# Computed interface variants of a 78-residue minibinder against an Rrf2 family protein from Peptococcus

The site on this target poses a mixed chemical problem. Greasy leucine and valine side chains lie beside a histidine, tyrosines, arginines, a lysine and a glutamate, so a binder must bury nonpolar surface without leaving charged and polar groups poorly matched. The target belongs to a family of bacterial transcription regulators, and the chain used here may be only one of its domains. All structures and binding effects described below are computed; none has been measured.

Target sequence: MKISTKGRYGLRVLIDLAERNTSEERETLRAISERQQITVKYLEQIMVPLLHAGYVRSYRGHSGGYVLSKASSEIYVGDVIRTMEGSLAPVSCLEANVDACPMANECPTRSLWEGLEKIIAAYLDQITVADLVDHTVAEYELVRIQENRA

Starting binder sequence: GGASDEEAEDFVSYAFNTIVYWRSRKIFGEPPDEEDEEATPETRARLRALILTMPMDPEERAFLLDLLNEYEALLDAQ

This is the structural model for those sequences.
């Protein structure tokens, strides 16, 4: 997994929309761009996968713009990162194409990376966008990860 | 016809927002807020012709064309 700017900015867009969660107030890319310091051109690239995954809805007209299409408490961080980055795998050889790794069949570290991926997923899949808005992430992750180790 | 300099500068945003709006309606199945026929074969063909001919950065043109192609592929899959 590489949590690139695409994954980080995808989350920031969803947080921004969640903080302004009213059905009458649709947020333009320009407004999001100014608040988040992300160019409109890059926001366009971010918005496409968010729309395709059903996290945002678009409206047209002078009052047009973007809103969340579901409650921020129903949007899980792990799913957002998978949408934006393709996977939670910490190395590319765990992704859908293991033939890309020249050592795939005899890799001495594959189980290490699979274990790390499981820990990352266990952490991120329990955190919602609402948790990020509310700043309530801290206690979750340590307890759940330790319990899932076994 | 001829577009003003502001309209030419805003065309990329207009095209993006139009295609994304069409996709949004298809995904959510909602009736339009106002007019619906924005995604007819004629309006799609006109938008494609404008994307191909209006001055813009080649990367932006490729992005918009890919976005429109993806939308039309969704329509064909129905």
């Amino acid at each position: 997994m590489k949590i690139s700017t695409k994954g980080r900015y995808g989350l920031r867009v969803l947080i921004d929309l969640a903080e302004r969660n009213t059905s009458e107030e649709r947020e333009t890319l320009r407004a999001i761009s100014e608040r988040q310091q992300i160019t409109v051109k890059y926001l366009e690239q971010i918005m496409v996968p968010l729309l395709h995954a059903g996290y945002v809805r678009s409206y047209r007209g002078h009052s047009g713009g973007y809103v969340l299409s579901k409650a921020s408490s129903e949007i899980y961080v792990g799913d957002v990162i998978r949408t934006m980055e393709g996977s939670l795998a910490p190395v590319s050889c765990l992704e859908a194409n293991v033939d890309a790794c020249p050592m795939a069949n005899e890799c001495p570290t594959r189980s290490l990376w699979e274990g790390l991926e499981k820990i990352i997923a266990a952490y991120l899949d329990q955190i919602t966008v609402a948790d990020l808005v509310d700043h309530t992430v801290a206690e979750y992750e340590l307890v759940r990860i330790q319990e899932n180790r076994a | 016809g001829g577009a003003s300099d502001e309209e030419a500068e805003d065309f990329v945003s207009y095209a993006f927002n139009t295609i994304v709006y069409w996709r949004s309606r298809k995904i959510f199945g909602e009736p339009p807020d106002e007019e619906d026929e924005e995604a007819t074969p004629e309006t799609r063909a006109r938008l494609r012709a404008l994307i191909l001919t209006m001055p813009m950065d080649p990367e932006e043109r490729a992005f918009l064309l890919d976005l429109l192609n993806e939308y039309e592929a969704l329509l064909d899959a129905q």

In the starting model, binder helix 1 supplies most of the interface. Phe16 packs on target Leu29, Glu44 and Val48; Val20 on Leu51 and Tyr66; Ile27 on Leu51; and Phe28 on the strand and loop residues Gly54, Val56, Arg57 and Ser69. Among the polar contacts, Asn17 hydrogen-bonds to Tyr66, Arg23 to His52, and the Ser24 side chain to the backbone of Ser58. Binder helix 3 adds Phe63 and Leu67 against Val48, while Asp57 and Glu59 pair with Lys41. Each variant below is compared with the template, the best design so far.

1. The first variant carries p.Leu74Tyr, near the end of binder helix 3, and is superior by the score. Neither the old leucine nor the new tyrosine makes a steady target contact. Elsewhere, binder Ile27 gains packing on target His52, while Val20 loses Leu51 and Asp57 loses its salt bridge with Lys41. These contacts do not explain the gain. Tyr74 enters the template.

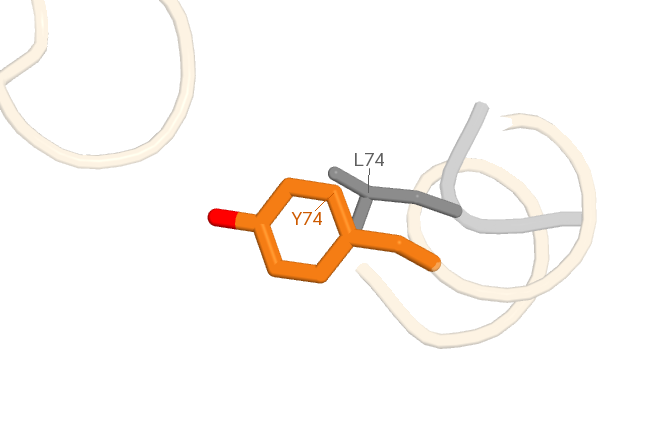
Close-up of p.Leu74Tyr, with the old side chain gray and the new one orange; no target residue (blue) is close enough to be drawn. Only one of the repeated predictions is pictured each time, with dashes for its possible hydrogen bonds; only those that persist from model to model count as bonds in the text.

2. Three helix 1 substitutions come together: p.Asn17Phe, p.Val20Ile and p.Arg23Thr. The modelled interaction gets much weaker. Phe17 packs on target Tyr59, Arg60, Gly65 and Tyr66, but the Asn17 hydrogen bond to Tyr66 is gone. Ile20 still reaches Tyr66 and adds Leu51, whereas Thr23 keeps Leu51 but gives up His52. Added nonpolar contact probably does not repay the lost hydrogen bonds, though the three changes cannot be separated. The template stays as it was.

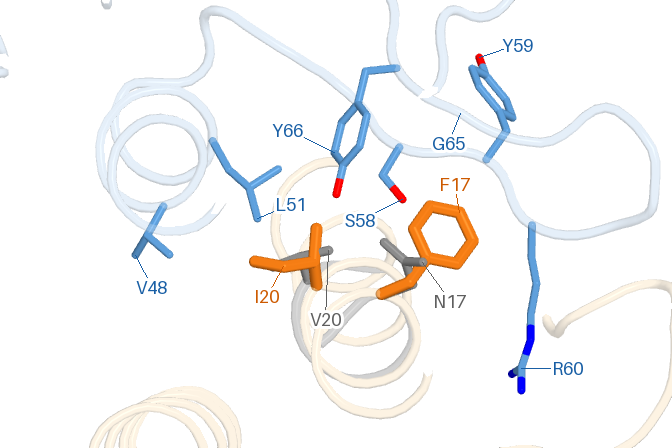
Close-up of p.Asn17Phe and p.Val20Ile, with target residues including Leu51, Tyr59, Arg60 and Tyr66.

3. The next variant combines p.Val20Ala on helix 1, p.Met54Phe in a loop and p.Leu67Phe on helix 3, and its modelled interface improves. The smaller Ala20 packs on target Leu51 and Tyr66, Phe67 keeps its predecessor's place on Val48, and residue 54 has no steady contact in either form. Binder Phe16 also gains Met47, while Ile27 loses Leu51 and His52. A less bulky residue 20 may let its neighbors settle better, but no single substitution can claim the credit. All three join the template.

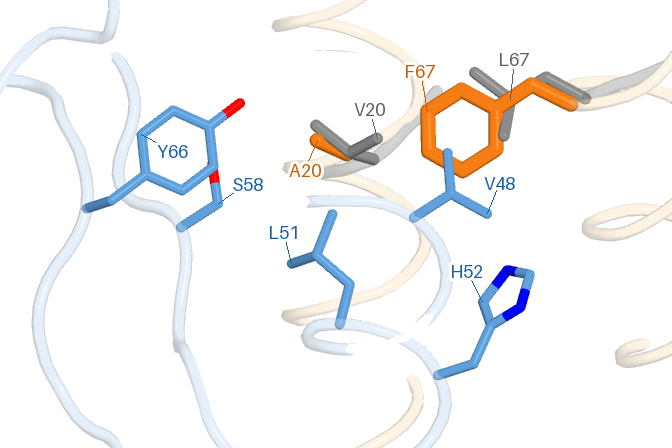
Close-up of p.Val20Ala and p.Leu67Phe, with target residues including Val48, Leu51 and Tyr66.

4. With p.Phe28Leu alone, at the end of helix 1, the variant is predicted to bind far more weakly. In the template, Phe28 packs on target Gly54, Arg57 and Ser69. In the variant the whole binder sits differently, and Leu28 meets Leu51 instead. The smaller, non-aromatic side chain may hold the original placement less well in this context. Phe28 remains in the template.

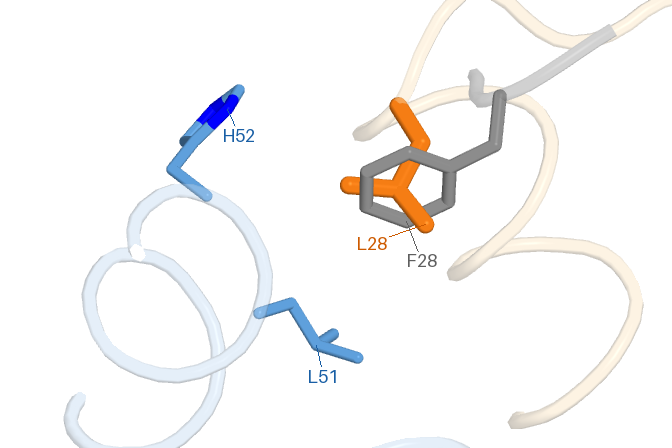
Close-up of p.Phe28Leu, the old binder laid onto the new pose, with target Leu51 and His52.

5. The same p.Phe28Leu returns with p.Gly2Ala and p.Asp57Glu, two loop substitutions, and the combination is again strongly deleterious by prediction. Leu28 once more leaves Gly54, Arg57 and Ser69 for Leu51 in a shifted pose. Asp57 pairs with target Lys41 in the template, but Glu57 finds no steady partner, despite having the same charge. Residue 2 is free of steady contact either way. The shared shift points to residue 28 as a likely contributor. None of the three is kept.

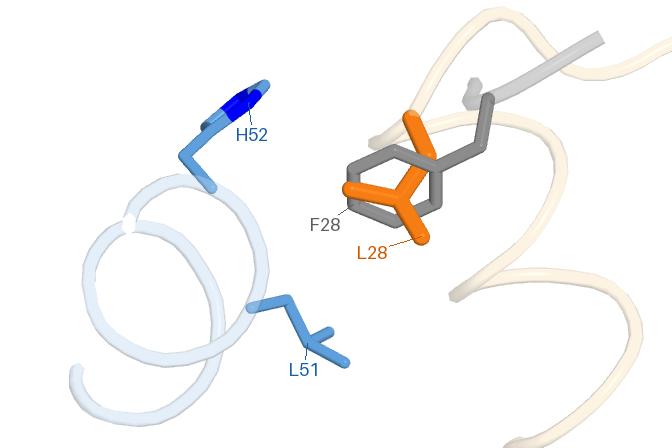
Close-up of p.Phe28Leu in the triple variant, the old binder laid onto the new pose, with target Leu51 and His52.

6. A variant with p.Thr18Gln, p.Ser24Leu, p.Glu37Trp and p.Glu59Gln is inferior by a wide margin, and its binding pose cannot be predicted with confidence. In the template, Thr18 packs on target Arg60, Ser24 hydrogen-bonds to the backbone of Ser58, Glu37 has only a marginal contact with Arg60, and Glu59 pairs with Lys41. Leucine cannot make the side-chain hydrogen bond of Ser24, and neutral glutamine cannot form the salt bridge of Glu59; either loss may matter. The template is unchanged.

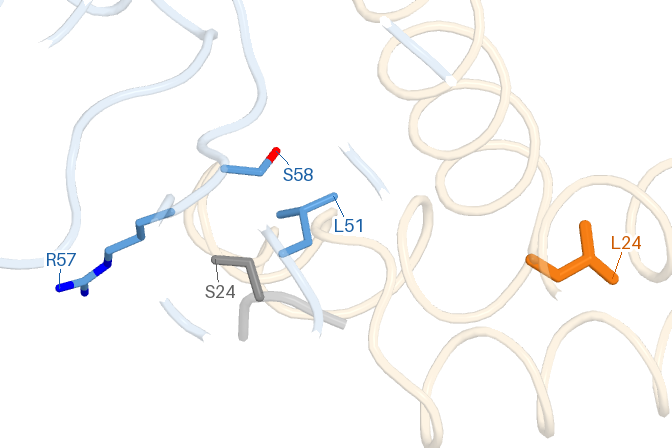
Close-up of p.Ser24Leu, the variant laid onto the earlier design's pose, with target Leu51, Arg57 and Ser58.

7. For p.Ala8Leu, p.Val12Lys, p.Arg23Phe and p.Phe28Asn, all on helix 1, the modelled interface deteriorates, though less severely. Phe23 still packs on target His52 but loses the hydrogen bond that Arg23 makes there. Asn28 only grazes Val56, Arg57 and Ser69, where Phe28 packs firmly. Residue 8 lacks steady contact before and after, and residue 12 just touches Glu44 in both forms. Swapping a large aromatic for a small polar group at residue 28 plausibly costs packing. The template carries on without these changes.

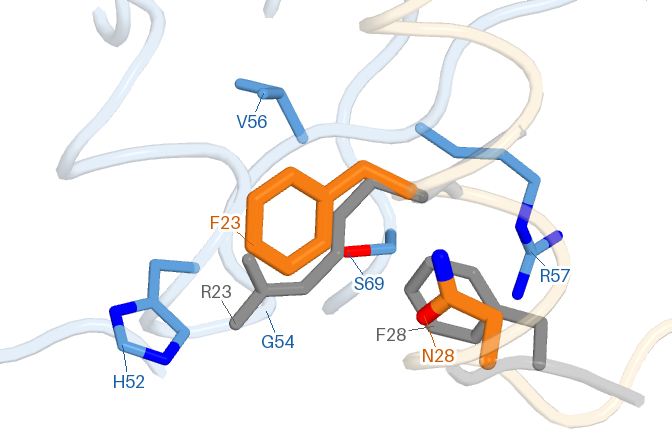
Close-up of p.Phe28Asn and p.Arg23Phe, with target residues including His52, Arg57 and Ser69.

8. The combination of p.Phe16Leu, p.Glu35Ser and p.Glu59Tyr is predicted to be highly deleterious. Phe16 packs on target Leu29, Glu44, Met47 and Val48, but Leu16 keeps only Glu44. Tyr59 exchanges the salt bridge with Lys41 for a hydrogen bond to Gln45, and residue 35 makes only slight contact in either form. New salt bridges from binder Asp10 to Arg30 and Glu37 to Arg60 do not rescue the variant. The smaller residue 16 probably fills the nonpolar patch less well. The template is retained.

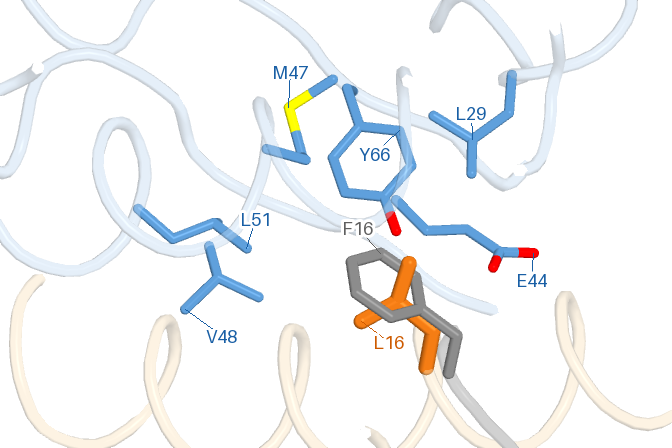
Close-up of p.Phe16Leu, with target residues including Leu29, Glu44, Met47 and Val48.

9. On its own, p.Arg23Leu makes the modelled interaction much weaker, with no dependable pose. Arg23 both packs on and hydrogen-bonds to target His52 in the template. Leucine can offer nonpolar contact but no side-chain hydrogen bond, which may be why it fails in this setting. Arg23 stays.

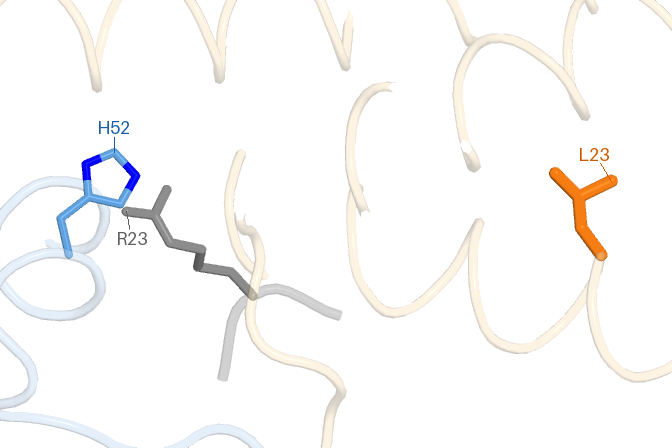
Close-up of p.Arg23Leu, the variant laid onto the earlier design's pose, with target His52.

10. Here p.Arg23Leu and p.Phe28Leu appear together, with p.Gly2Ala and p.Ile27Val, and this variant is superior by the score. Leu23 packs on target Leu51 and His52, Val27 packs on His52, and Leu28 now holds the Gly54, Arg57 and Ser69 contacts of Phe28. Residue 2 still has no steady contact. Because the two leucines fail without this full set, the benefit seems to depend on context, perhaps through a better-matched nonpolar surface. All four substitutions enter the template.

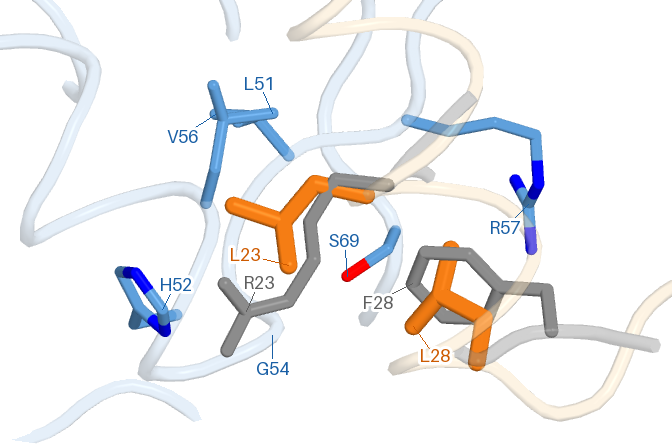
Close-up of p.Phe28Leu and p.Arg23Leu, with target residues including Leu51, His52, Arg57 and Ser69.

11. With p.Phe16Ser, p.Arg25Gln and p.Glu60Leu, the variant is predicted to bind far more weakly, and no reliable pose emerges. The template's Phe16 packs on target Leu29, Glu44, Met47 and Val48; Arg25 packs on Tyr59 despite lying near the like-charged Arg57; Glu60 has a slight contact with Lys41. Small, polar serine is a poor substitute for phenylalanine against a nonpolar patch, a likely part of the loss. The template does not change.

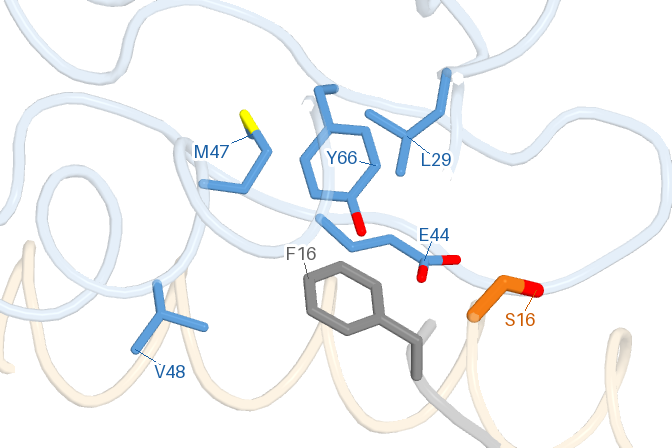
Close-up of p.Phe16Ser, the variant laid onto the earlier design's pose, with target residues including Leu29, Met47 and Val48.

12. The trio p.Ala20Glu, p.Val27Ser and p.Glu60Arg is strongly deleterious by prediction, again without a trustworthy pose. Ala20 packs on target Tyr66 and Val27 on His52, while Glu60 lies loosely near Lys41. Glutamate brings charge into a packed position, and arginine places like charge near Lys41; both are plausible costs. None is carried forward.

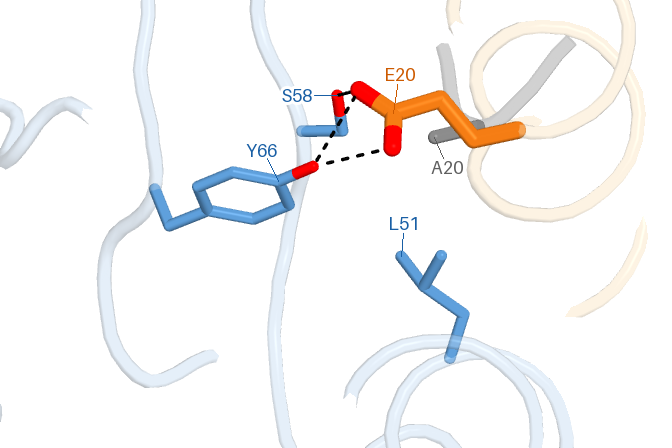
Close-up of p.Ala20Glu, with target Leu51, Ser58 and Tyr66.

13. The single substitution p.Glu9Ala, on helix 1, is predicted to be neutral. Neither side chain has a steady target contact, which fits the lack of effect. Glu9 stays in the template.

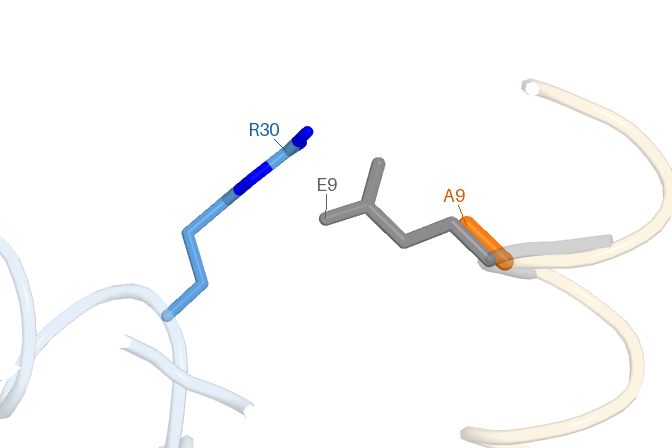
Close-up of p.Glu9Ala, with target Arg30.

14. In the loop after helix 1, p.Glu30Asp alone causes the modelled interface to deteriorate sharply, and the pose becomes uncertain. Glu30 packs on target Arg57 and forms a salt bridge with it. Aspartate has the same charge but a shorter side chain, so reach may be the difficulty. Glu30 is kept.

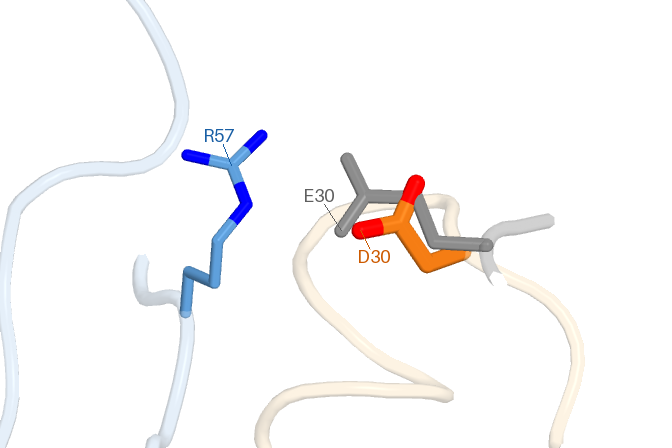
Close-up of p.Glu30Asp, the variant laid onto the earlier design's pose, with target Arg57.

15. Replacing one aromatic with another, p.Tyr14Trp on helix 1 leaves the modelled interaction about as strong as before. Tyr14 makes only a glancing contact with target Arg60, and Trp14 makes no steady one, so little is at stake. The template keeps Tyr14.

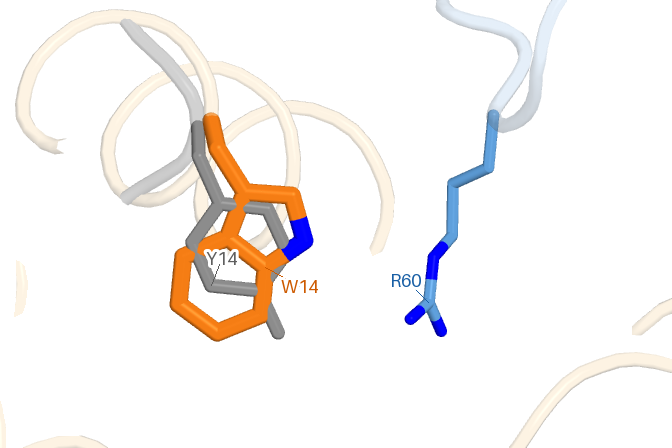
Close-up of p.Tyr14Trp, with target Arg60.

16. On helix 3, p.Phe67Met is also neutral by the score. Both side chains pack on target Val48, which suggests that nonpolar character matters more here than an aromatic ring. Binder Phe16 loses its own contact with Val48, without a clear penalty. Phe67 remains.

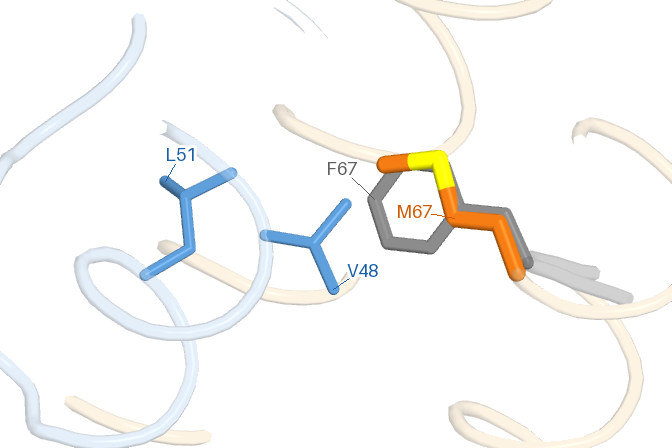
Close-up of p.Phe67Met, with target Val48 and Leu51.

The best design overall is the variant from paragraph 10, which is predicted to bind far more tightly than the starting binder, in a confidently modelled pose. It carries Ala2, Ala20, Leu23, Val27, Leu28, Phe54, Phe67 and Tyr74.

Final binder sequence: GAASDEEAEDFVSYAFNTIAYWLSRKVLGEPPDEEDEEATPETRARLRALILTFPMDPEERAFLLDFLNEYEAYLDAQ

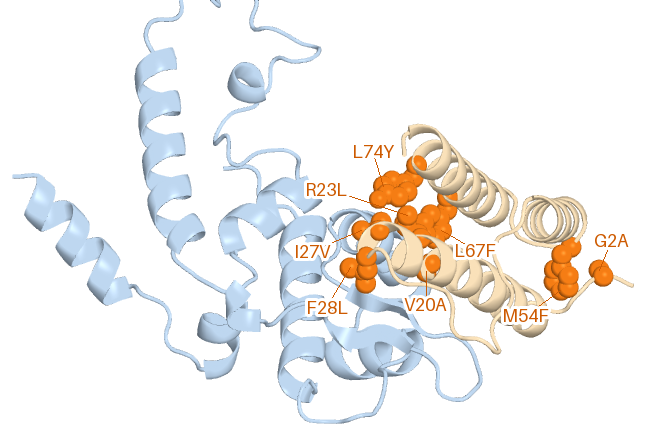
The whole final complex, target pale blue and binder pale orange, with the side chains that differ from the start as orange spheres.

## What this target wants from a binder

The predictions favor a mostly nonpolar helix 1 with a few well-placed polar groups. Residue 16 appears to need a large aromatic against target Leu29, Met47 and Val48, since both variants with leucine or serine there fare far worse, although each carries other changes. Alanine suits residue 20 beside Tyr66; a charge there is best avoided. Residues 23, 27 and 28 work as leucine, valine and leucine against Leu51, His52, Arg57 and Ser69, but should be treated as a set: either leucine introduced alone is strongly unfavorable.

Among polar positions, Glu30 has the clearest support, because shortening it to aspartate is harmful by itself. Keeping Asn17 near Tyr66 and Ser24 near Ser58 is also favored, with less certainty, as their replacements were tested only in combinations. On helix 3, residue 67 needs a nonpolar side chain against Val48, and phenylalanine and methionine serve about equally. Acidic residues near Lys41 are a sensible choice, though their individual value is unresolved. Residues 9 and 14 tolerate the changes tried and offer little leverage.